Student: A lysine on a target strand sits between acidic side chains of the starting nanobody. The target is an AraC family transcriptional regulator from Paenibacillaceae, the arabinose operon regulatory protein.

Target: MLMIQRLRIDNEQEWNKENQQTVLNDFYFSLVTYGKCVYWVNDQKIIMDKGGILLIPPGNSFKWKYIPTVFHSKYVVEFNTKQDFTSLPLIMKDSHTHLQAGCFSILHEKMKIIGSQWTEKMPYYEVYASSVFTEVLIHINRELDRGPVTPDKYRYAELMKNYIRENYRSKITKEDLADVIQKSPNYTATLFSSVTGQTISEYVHSIRVKKALYMLEESQFTVAELSEFLGYSDVSYFSRVFKQIIGVSPSDYAHHKLIYL

Starting binder: ELQLVESGGGLVQAGGSLTVSCAASGRTISTLELAWSRQAPGKERELVAGIDPDGSTYYADTVKGRFTISRDNAKNTLYLQMNSLKPEDTAMYYCAAEDLDSDSYDGFTVYWGQGTQVTVSG

The two are predicted to dock like this:
Amino acid sequence: MLMIQRLRIDNEQEWNKENQQTVLNDFYFSLVTYGKCVYWVNDQKIIMDKGGILLIPPGNSFKWKYIPTVFHSKYVVEFNTKQDFTSLPLIMKDSHTHLQAGCFSILHEKMKIIGSQWTEKMPYYEVYASSVFTEVLIHINRELDRGPVTPDKYRYAELMKNYIRENYRSKITKEDLADVIQKSPNYTATLFSSVTGQTISEYVHSIRVKKALYMLEESQFTVAELSEFLGYSDVSYFSRVFKQIIGVSPSDYAHHKLIYL
Amino acid sequence: ELQLVESGGGLVQAGGSLTVSCAASGRTISTLELAWSRQAPGKERELVAGIDPDGSTYYADTVKGRFTISRDNAKNTLYLQMNSLKPEDTAMYYCAAEDLDSDSYDGFTVYWGQGTQVTVSG
């Protein structure tokens, strides 16, 4: 049923490789076992870290960059399947699937078995490797069925992040984001935290603080001016949030920058 | 503009220890992916150790258990503590920083220091 075309283990030693934009003829599967790497699937950026799974069906385009400052190791499997006999919903989709594996240890051990089969090429290794890889896909599909995390959930999270990026200077409520994705406010808040690992408020603060760093590097703004520009009504609150995220107060950061200029 | 300046390199006997530092200016390092790389004569640059904004650390197999990467956000400085040094560790050591959360179409910018020489004799 499944036919593995290629299996490889990628690592950071290839970090100088050029970007490649390609349209897939086969399914592309990757499991990151260590560190981080970056993909773009149909121009949508995806940062993969340990336990990250990416499955891209044929007909989609993708590219990647290895990150010169970040280690990574991942398994890559390119495979195809016969039409009409795959009972796994994961394989039947036209869009990519990206998730954080809750069962990483199990998947990693199975990938090691597949890797050893593909390297040693003992009799029946192709069938054996394909059988074990089918088990990997089963575990992933069961995890998708158990959780509310679906491809639409990632798309909704990206829409909300884009809205926040464009509107961070104003108050952003779960009602605002619920309107963006056309869901209830409570569903929206739960979805955002389940996909991102942060509350909406935490994410907004992170975006504001990044902007504050840029503005302080310009040496053009007081802490009070930054607080007001970034949408904080209380300078003391802004300073605490900044220190919590950055490790030093905005005033200390500005002083530190001047000393090292 | 972020600038990175390494220091603390030098000559050390095999089995010895050395700490190299990377002082950053112009921008905080607290939100950046940070790393040490090294380049021995006639060899390609290789990643030695990395630390991400949440404090997770990563190491090349050749240095695991001997090297420790750390950072001090208050001093805006990245460190590499190198213990049990071997002649094979002789290289120019480079500090690097990258912002993976950049809004640019290509997704990141990489900053490099000029390097500090570490030489292990014996």
């Amino acid at each position: 049923m499944l036919m593995i075309q290629r299996l490889r283990i990628d690592n950071e030693q290839e970090w100088n490789k050029e970007n490649q934009q390609t349209v897939l003829n086969d399914f592309y599967f990757s499991l990151v076992t260590y560190g981080k790497c970056v993909y773009w699937v149909n121009d949508q950026k995806i940062i993969m870290d340990k336990g990250g799974i990416l499955l891209i069906p044929p007909g989609n385009s993708f590219k990647w960059k290895y990150i010169p400052t970040v280690f990574h190791s991942k398994y890559v499997v390119e495979f195809n399947t016969k039409q009409d006999f795959t009972s796994l919903p994961l394989i039947m989709k036209d869009s990519h699937t990206h998730l954080q594996a809750g069962c990483f240890s199990i998947l990693h051990e199975k990938m090691k078995i597949i890797g050893s089969q593909w390297t040693e090429k003992m009799p029946y290794y192709e069938v054996y490797a394909s059988s074990v890889f089918t088990e990997v896909l089963i575990h992933i599909n069961r995890e998708l069925d158990r959780g509310p995390v679906t491809p639409d959930k990632y798309r909704y999270a990206e829409l909300m992040k884009n809205y926040i990026r464009e509107n961070y200077r104003s108050k952003i409520t779960k009602e605002d984001l619920a309107d963006v994705i056309q869901k209830s406010p409570n569903y929206t808040a739960t979805l955002f935290s389940s996909v991102t690992g942060q509350t909406i408020s935490e994410y907004v603060h992170s975006i504001r603080v990044k902007k504050a760093l840029y503005m302080l590097e310009e040496s053009q703004f007081t802490v009070a001016e930054l607080s007001e520009f970034l949408g904080y009504s209380d300078v003391s609150y802004f300073s605490r949030v900044f220190k919590q995220i950055i490790g030093v107060s905005p005033s200390d950061y500005a002083h530190h920058k001047l000393i090292y200029l | 503009e972020l600038q990175l300046v390494e220091s603390g390199g030098g000559l050390v006997q095999a089995g010895g220890s050395l700490t190299v530092s990377c002082a950053a200016s112009g921008r905080t390092i607290s939100t950046l992916e940070l790393a040490w790389s090294r380049q021995a004569p006639g060899k390609e640059r290789e990643l030695v150790a990395g630390i991400d904004p949440d404090g997770s650390t990563y190491y090349a197999d050749t240095v695991k258990g001997r090297f420790t990467i750390s950072r001090d956000n208050a001093k805006n400085t990245l460190y590499l503590q190198m213990n049990s040094l071997k002649p094979e560790d002789t290289a120019m050591y480079y500090c690097a920083a990258e912002d993976l959360d950049s809004d640019s179409y290509d997704g990141f910018t990489v900053y490099w220091g000029q390097g500090t020489q570490v030489t292990v004799s014996g």

How should I read this interface?

Tutor: Structures and outcomes here are all computational predictions, with no experimental measurements behind them. Numbering is sequential along each chain, without an antibody scheme. That lysine is target K36, salt-bridged to binder E33 and D52.

Student: What does L100P+D101R do in the binder's CDR3 loop?

Tutor: L100 rests against target I67 and makes a backbone hydrogen bond to target K45, while D101 touches target K210. The variant ranks worse than the start, with no reliable pose. Proline may disturb the backbone bonding, but either mutation could be responsible.

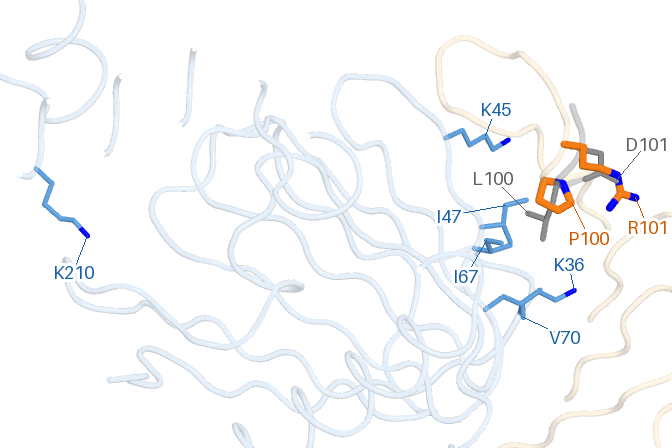
L100P+D101R near target K45, I67 and K210, with old side chains gray, new ones orange and target residues blue. In every panel, a dashed line is a polar contact in that particular model; the discussion ignores those that don't recur across predictions.

Student: And G26Y+E33I, in CDR1?

Tutor: G26 grazes target Y253 and K257; E33 touches target V70 besides pairing with K36. This is a predicted loss. The pose is uncertain, though removing the charge is a plausible cause.

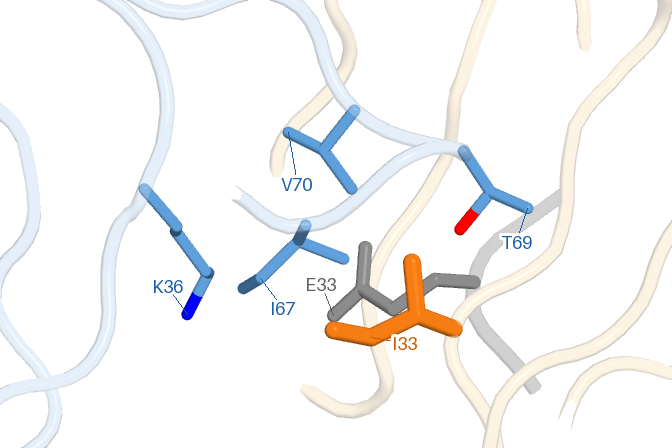
E33I beside target K36 and V70.

Student: What about A96V, at the base of CDR3?

Tutor: A96 just brushes target T69. Valine ranks lower, with no dependable structure to explain why.

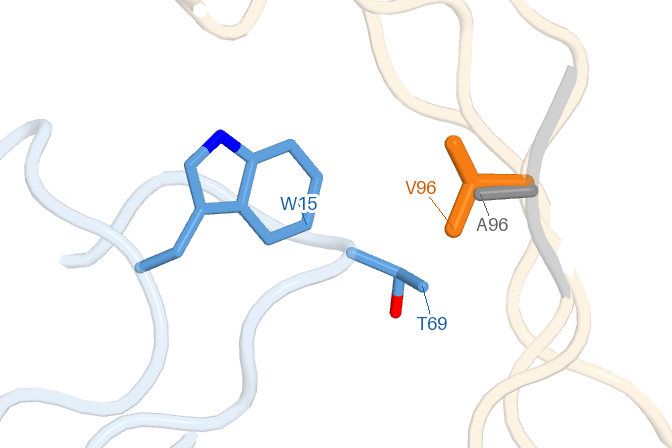
A96V near target W15 and T69.

Student: How does G26R+S30I fare in CDR1?

Tutor: G26 makes only glancing contact, while S30 touches target I246 and hydrogen-bonds to its backbone. The ranking hardly moves, so the start remains the running best. R26 only skims the target and I30 meets target I245, suggesting an even trade.

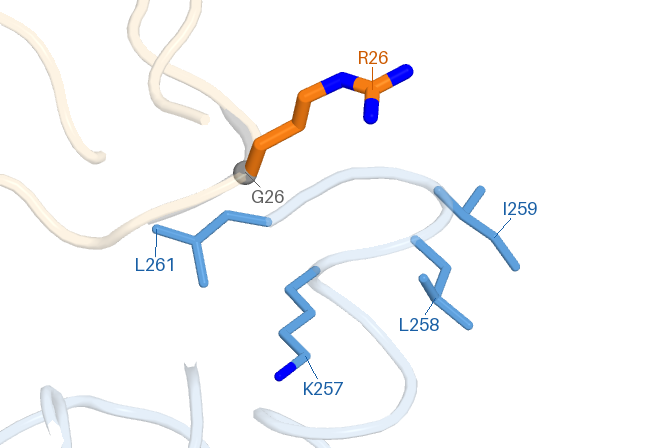
G26R near target K257, L258 and L261.

Student: What happens with E98T, in CDR3?

Tutor: E98 lies against target T69 and hydrogen-bonds to it. The variant ranks far better and becomes the running best. T98 keeps that bond and touches target V70, while the pose shifts and binder S25 and T28 lose contacts. A short, uncharged side chain probably fits this target loop more easily.

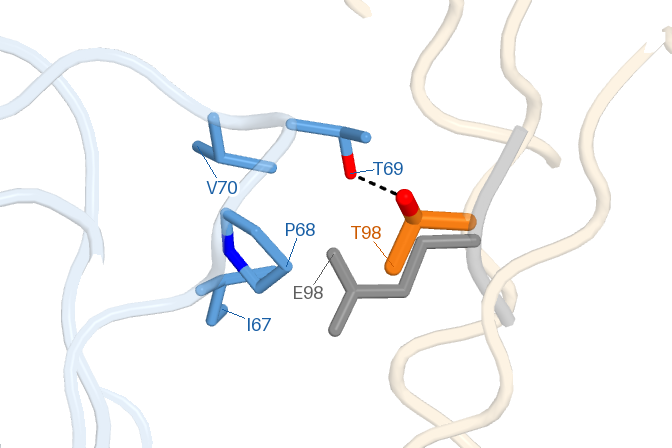
E98T beside target T69 and V70.

Student: On that background, what about S56R+Y59W in CDR2?

Tutor: S56 has no consistent partner, and Y59 now only grazes target Y34 and F71. The pair brings a predicted gain and joins E98T in the running best. R56 forms a salt bridge with target D49, despite the nearby positive K36, and W59 makes a backbone hydrogen bond to target Y34. Either could contribute.

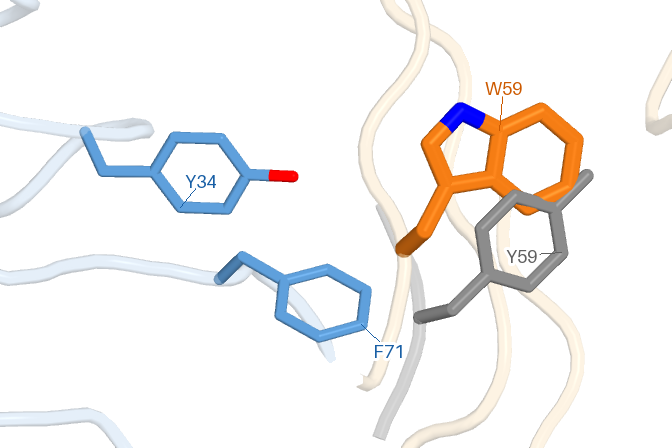
Y59W beside target Y34 and F71.

Student: And neighbouring Y58L?

Tutor: Y58 lies across target Y34, G35 and F71. Leucine ranks worse than the running best. It keeps Y34 and G35 but loses F71, which may take an aromatic ring to cover.

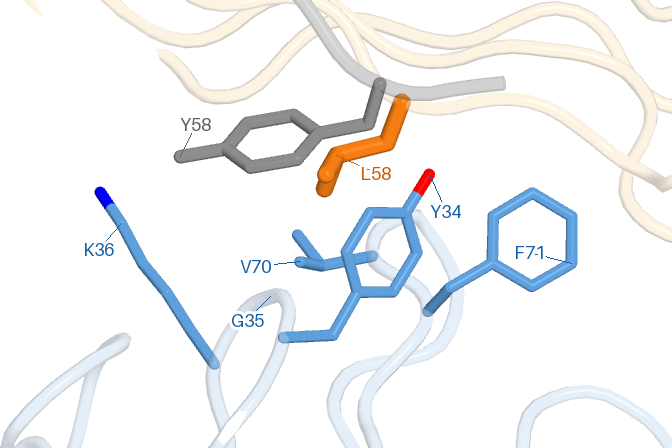
Y58L near target Y34, G35 and F71.

Student: What does Y105F do in CDR3?

Tutor: Y105 scarcely reaches target K65. The variant ranks about level and is not kept. Phenylalanine is equally peripheral, so the hydroxyl seems unimportant.

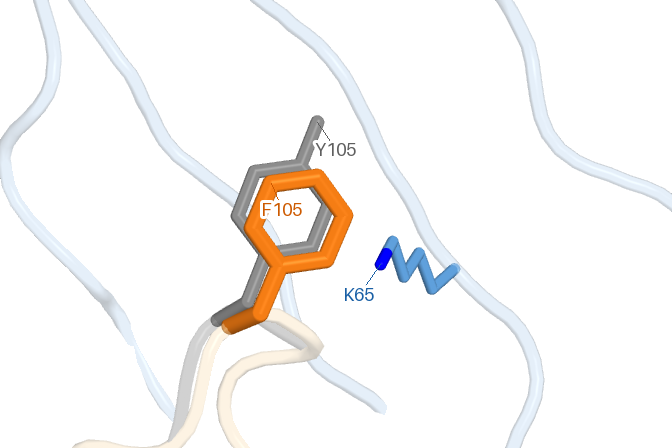
Y105F beside target K65.

Student: How about L100E+F108M, in the same loop?

Tutor: L100 now touches target I47, still bonding to K45, and F108 rests on target K65, Y66 and I67. The predicted loss is large. In a shifted pose, E100 keeps the backbone bond and pairs with target K36, while M108 touches target V38 and K65. The new salt bridge may not repay the lost hydrophobic packing, though the mutations' effects cannot be separated.

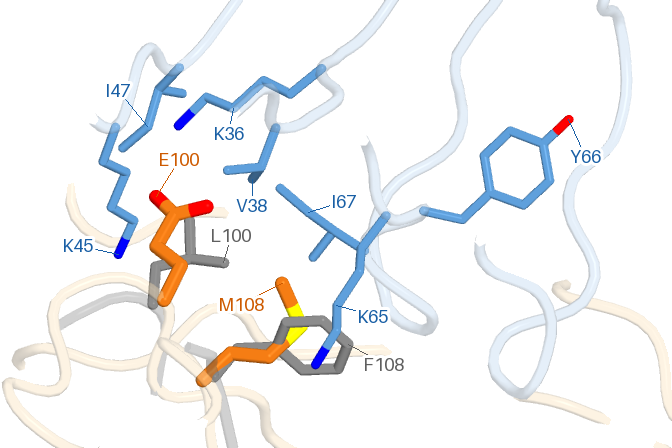
L100E+F108M among target K36, V38, I47 and K65.

Student: And L100V alone?

Tutor: This replaces the same leucine against target I47 and K45, and it ranks far lower. Valine retains both contacts, although binder D52 loses its salt bridge to target K36. Leucine's length or shape may matter, but the contacts do not explain so large a drop.

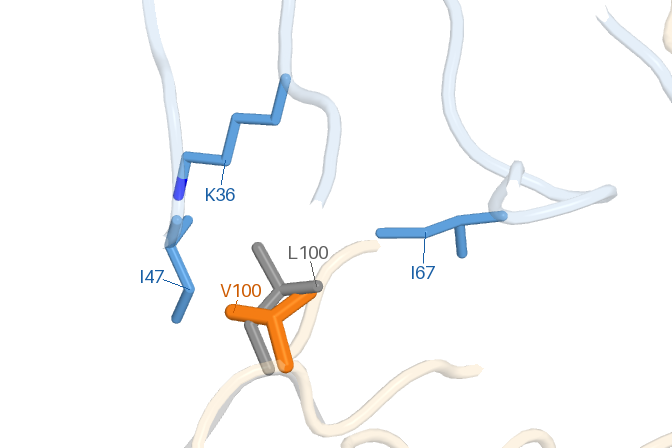
L100V near target K36, I47 and I67.

Student: What comes of E33Q+W59I?

Tutor: E33 pairs with target K36 and touches V70; W59 has its backbone bond to target Y34. The variant ranks worse. The pose moves, Q33 bonds to the backbone of target T69, I59 has no stable partner, and binder L47 leaves target T69, V70 and F71. Losing the charge may contribute, but it is not isolated.

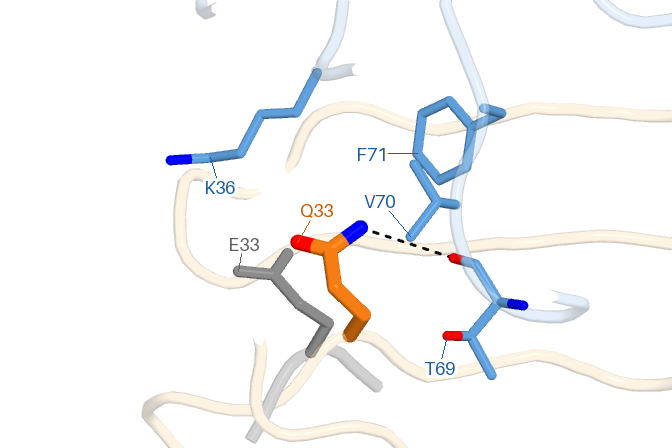
E33Q near target K36, T69 and V70.

Student: What about T98V?

Tutor: T98 hydrogen-bonds to target T69 and touches V70. The ranking is essentially unchanged, and threonine stays. Valine meets target I67 in a shifted pose without that bond, suggesting that a compact, uncharged side chain matters more than the hydroxyl.

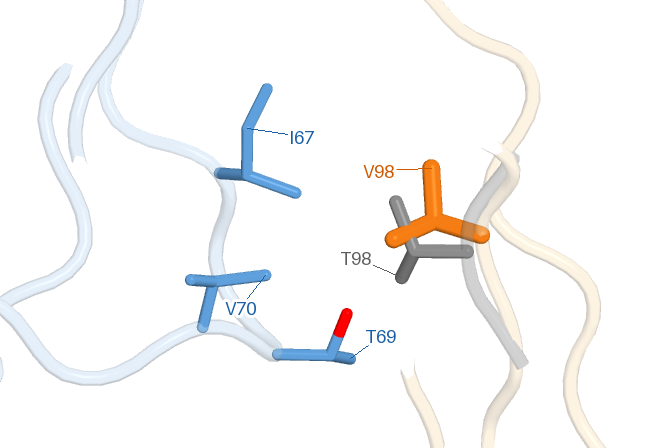
T98V beside target I67, T69 and V70.

Student: And W59M+D101N?

Tutor: W59 bonds to target Y34, while D101 now lightly brushes target K45 and I47. This ranks about the same, leaving the running best in place. Both replacements preserve those contacts, as one might expect for a backbone bond and a marginal side chain.

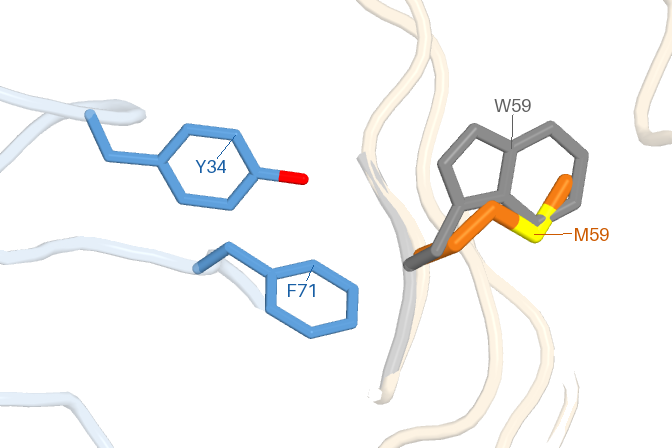
W59M beside target Y34 and F71.

Student: How does E33W+Y58Q compare?

Tutor: E33 engages target K36 and V70, and Y58 covers target Y34, G35 and F71. The variant ranks far worse. W33 still touches its neighbours but cannot form a salt bridge, and Q58 misses G35. As the pose shifts, binder D52 and R56 also lose their bridges to target K36 and D49, so disrupted charge pairing is a likely factor.

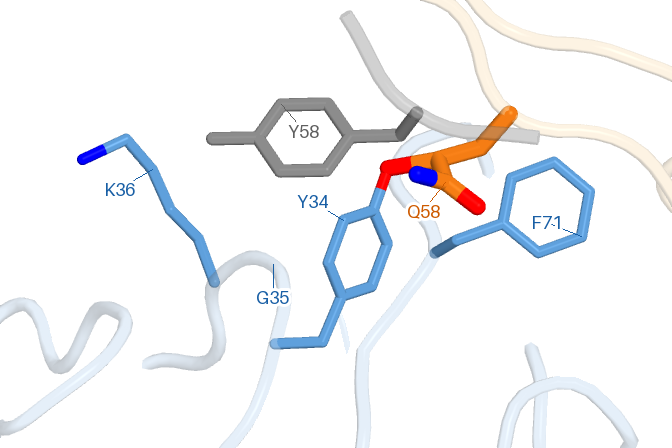
Y58Q near target Y34, G35 and F71.

Student: What does Y58D do by itself?

Tutor: It removes the same ring from target Y34, G35 and F71, and the result is a predicted loss. D58 hydrogen-bonds to Y34 and touches Y34 and F71, but not G35. Binder D52 and R56 again lose their salt bridges. Aspartate probably covers the patch less well and may unsettle nearby charges.

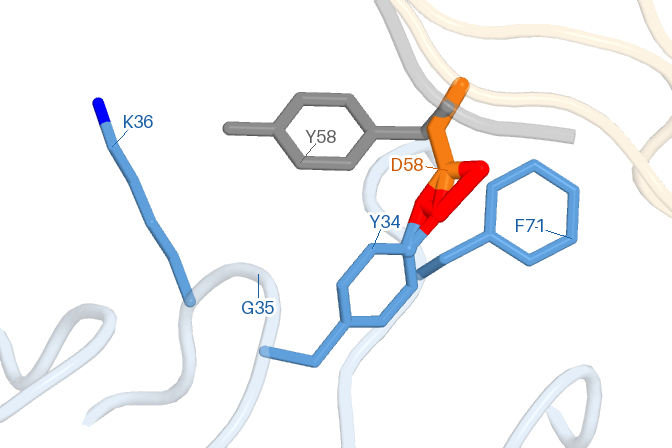
Y58D near target Y34, G35, K36 and F71.

Student: Which design ranks highest overall?

Tutor: The running best, E98T+S56R+Y59W, which ranks far better than the start. Its interface is predicted with moderate confidence.

Its sequence: ELQLVESGGGLVQAGGSLTVSCAASGRTISTLELAWSRQAPGKERELVAGIDPDGRTYWADTVKGRFTISRDNAKNTLYLQMNSLKPEDTAMYYCAATDLDSDSYDGFTVYWGQGTQVTVSG

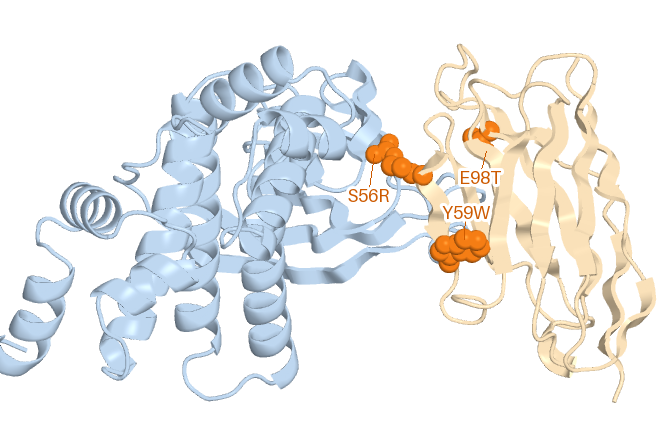
The whole complex, with the target pale blue, the binder pale orange and the E98T+S56R+Y59W side chains as orange spheres.

Student: So what does this target want from a binder?

Tutor: The predictions favor a compact, uncharged threonine or valine at binder position 98, facing the target loop around T69. They favor leucine at 100 against target I47, and tyrosine at 58 across target Y34, G35 and F71.

With less direct support, they favor acidic binder residues at 33 and 52 around target K36, arginine at 56 near target D49, and phenylalanine at 108 along target K65 to I67. Binder framework L47 adds hydrophobic contact with target T69 to F71, while binder positions 59, 101 and 105 tolerate some change.

They argue against glutamate at 98, valine at 96, shortening L100 or removing the ring of Y58, and probably against giving up the charge of E33.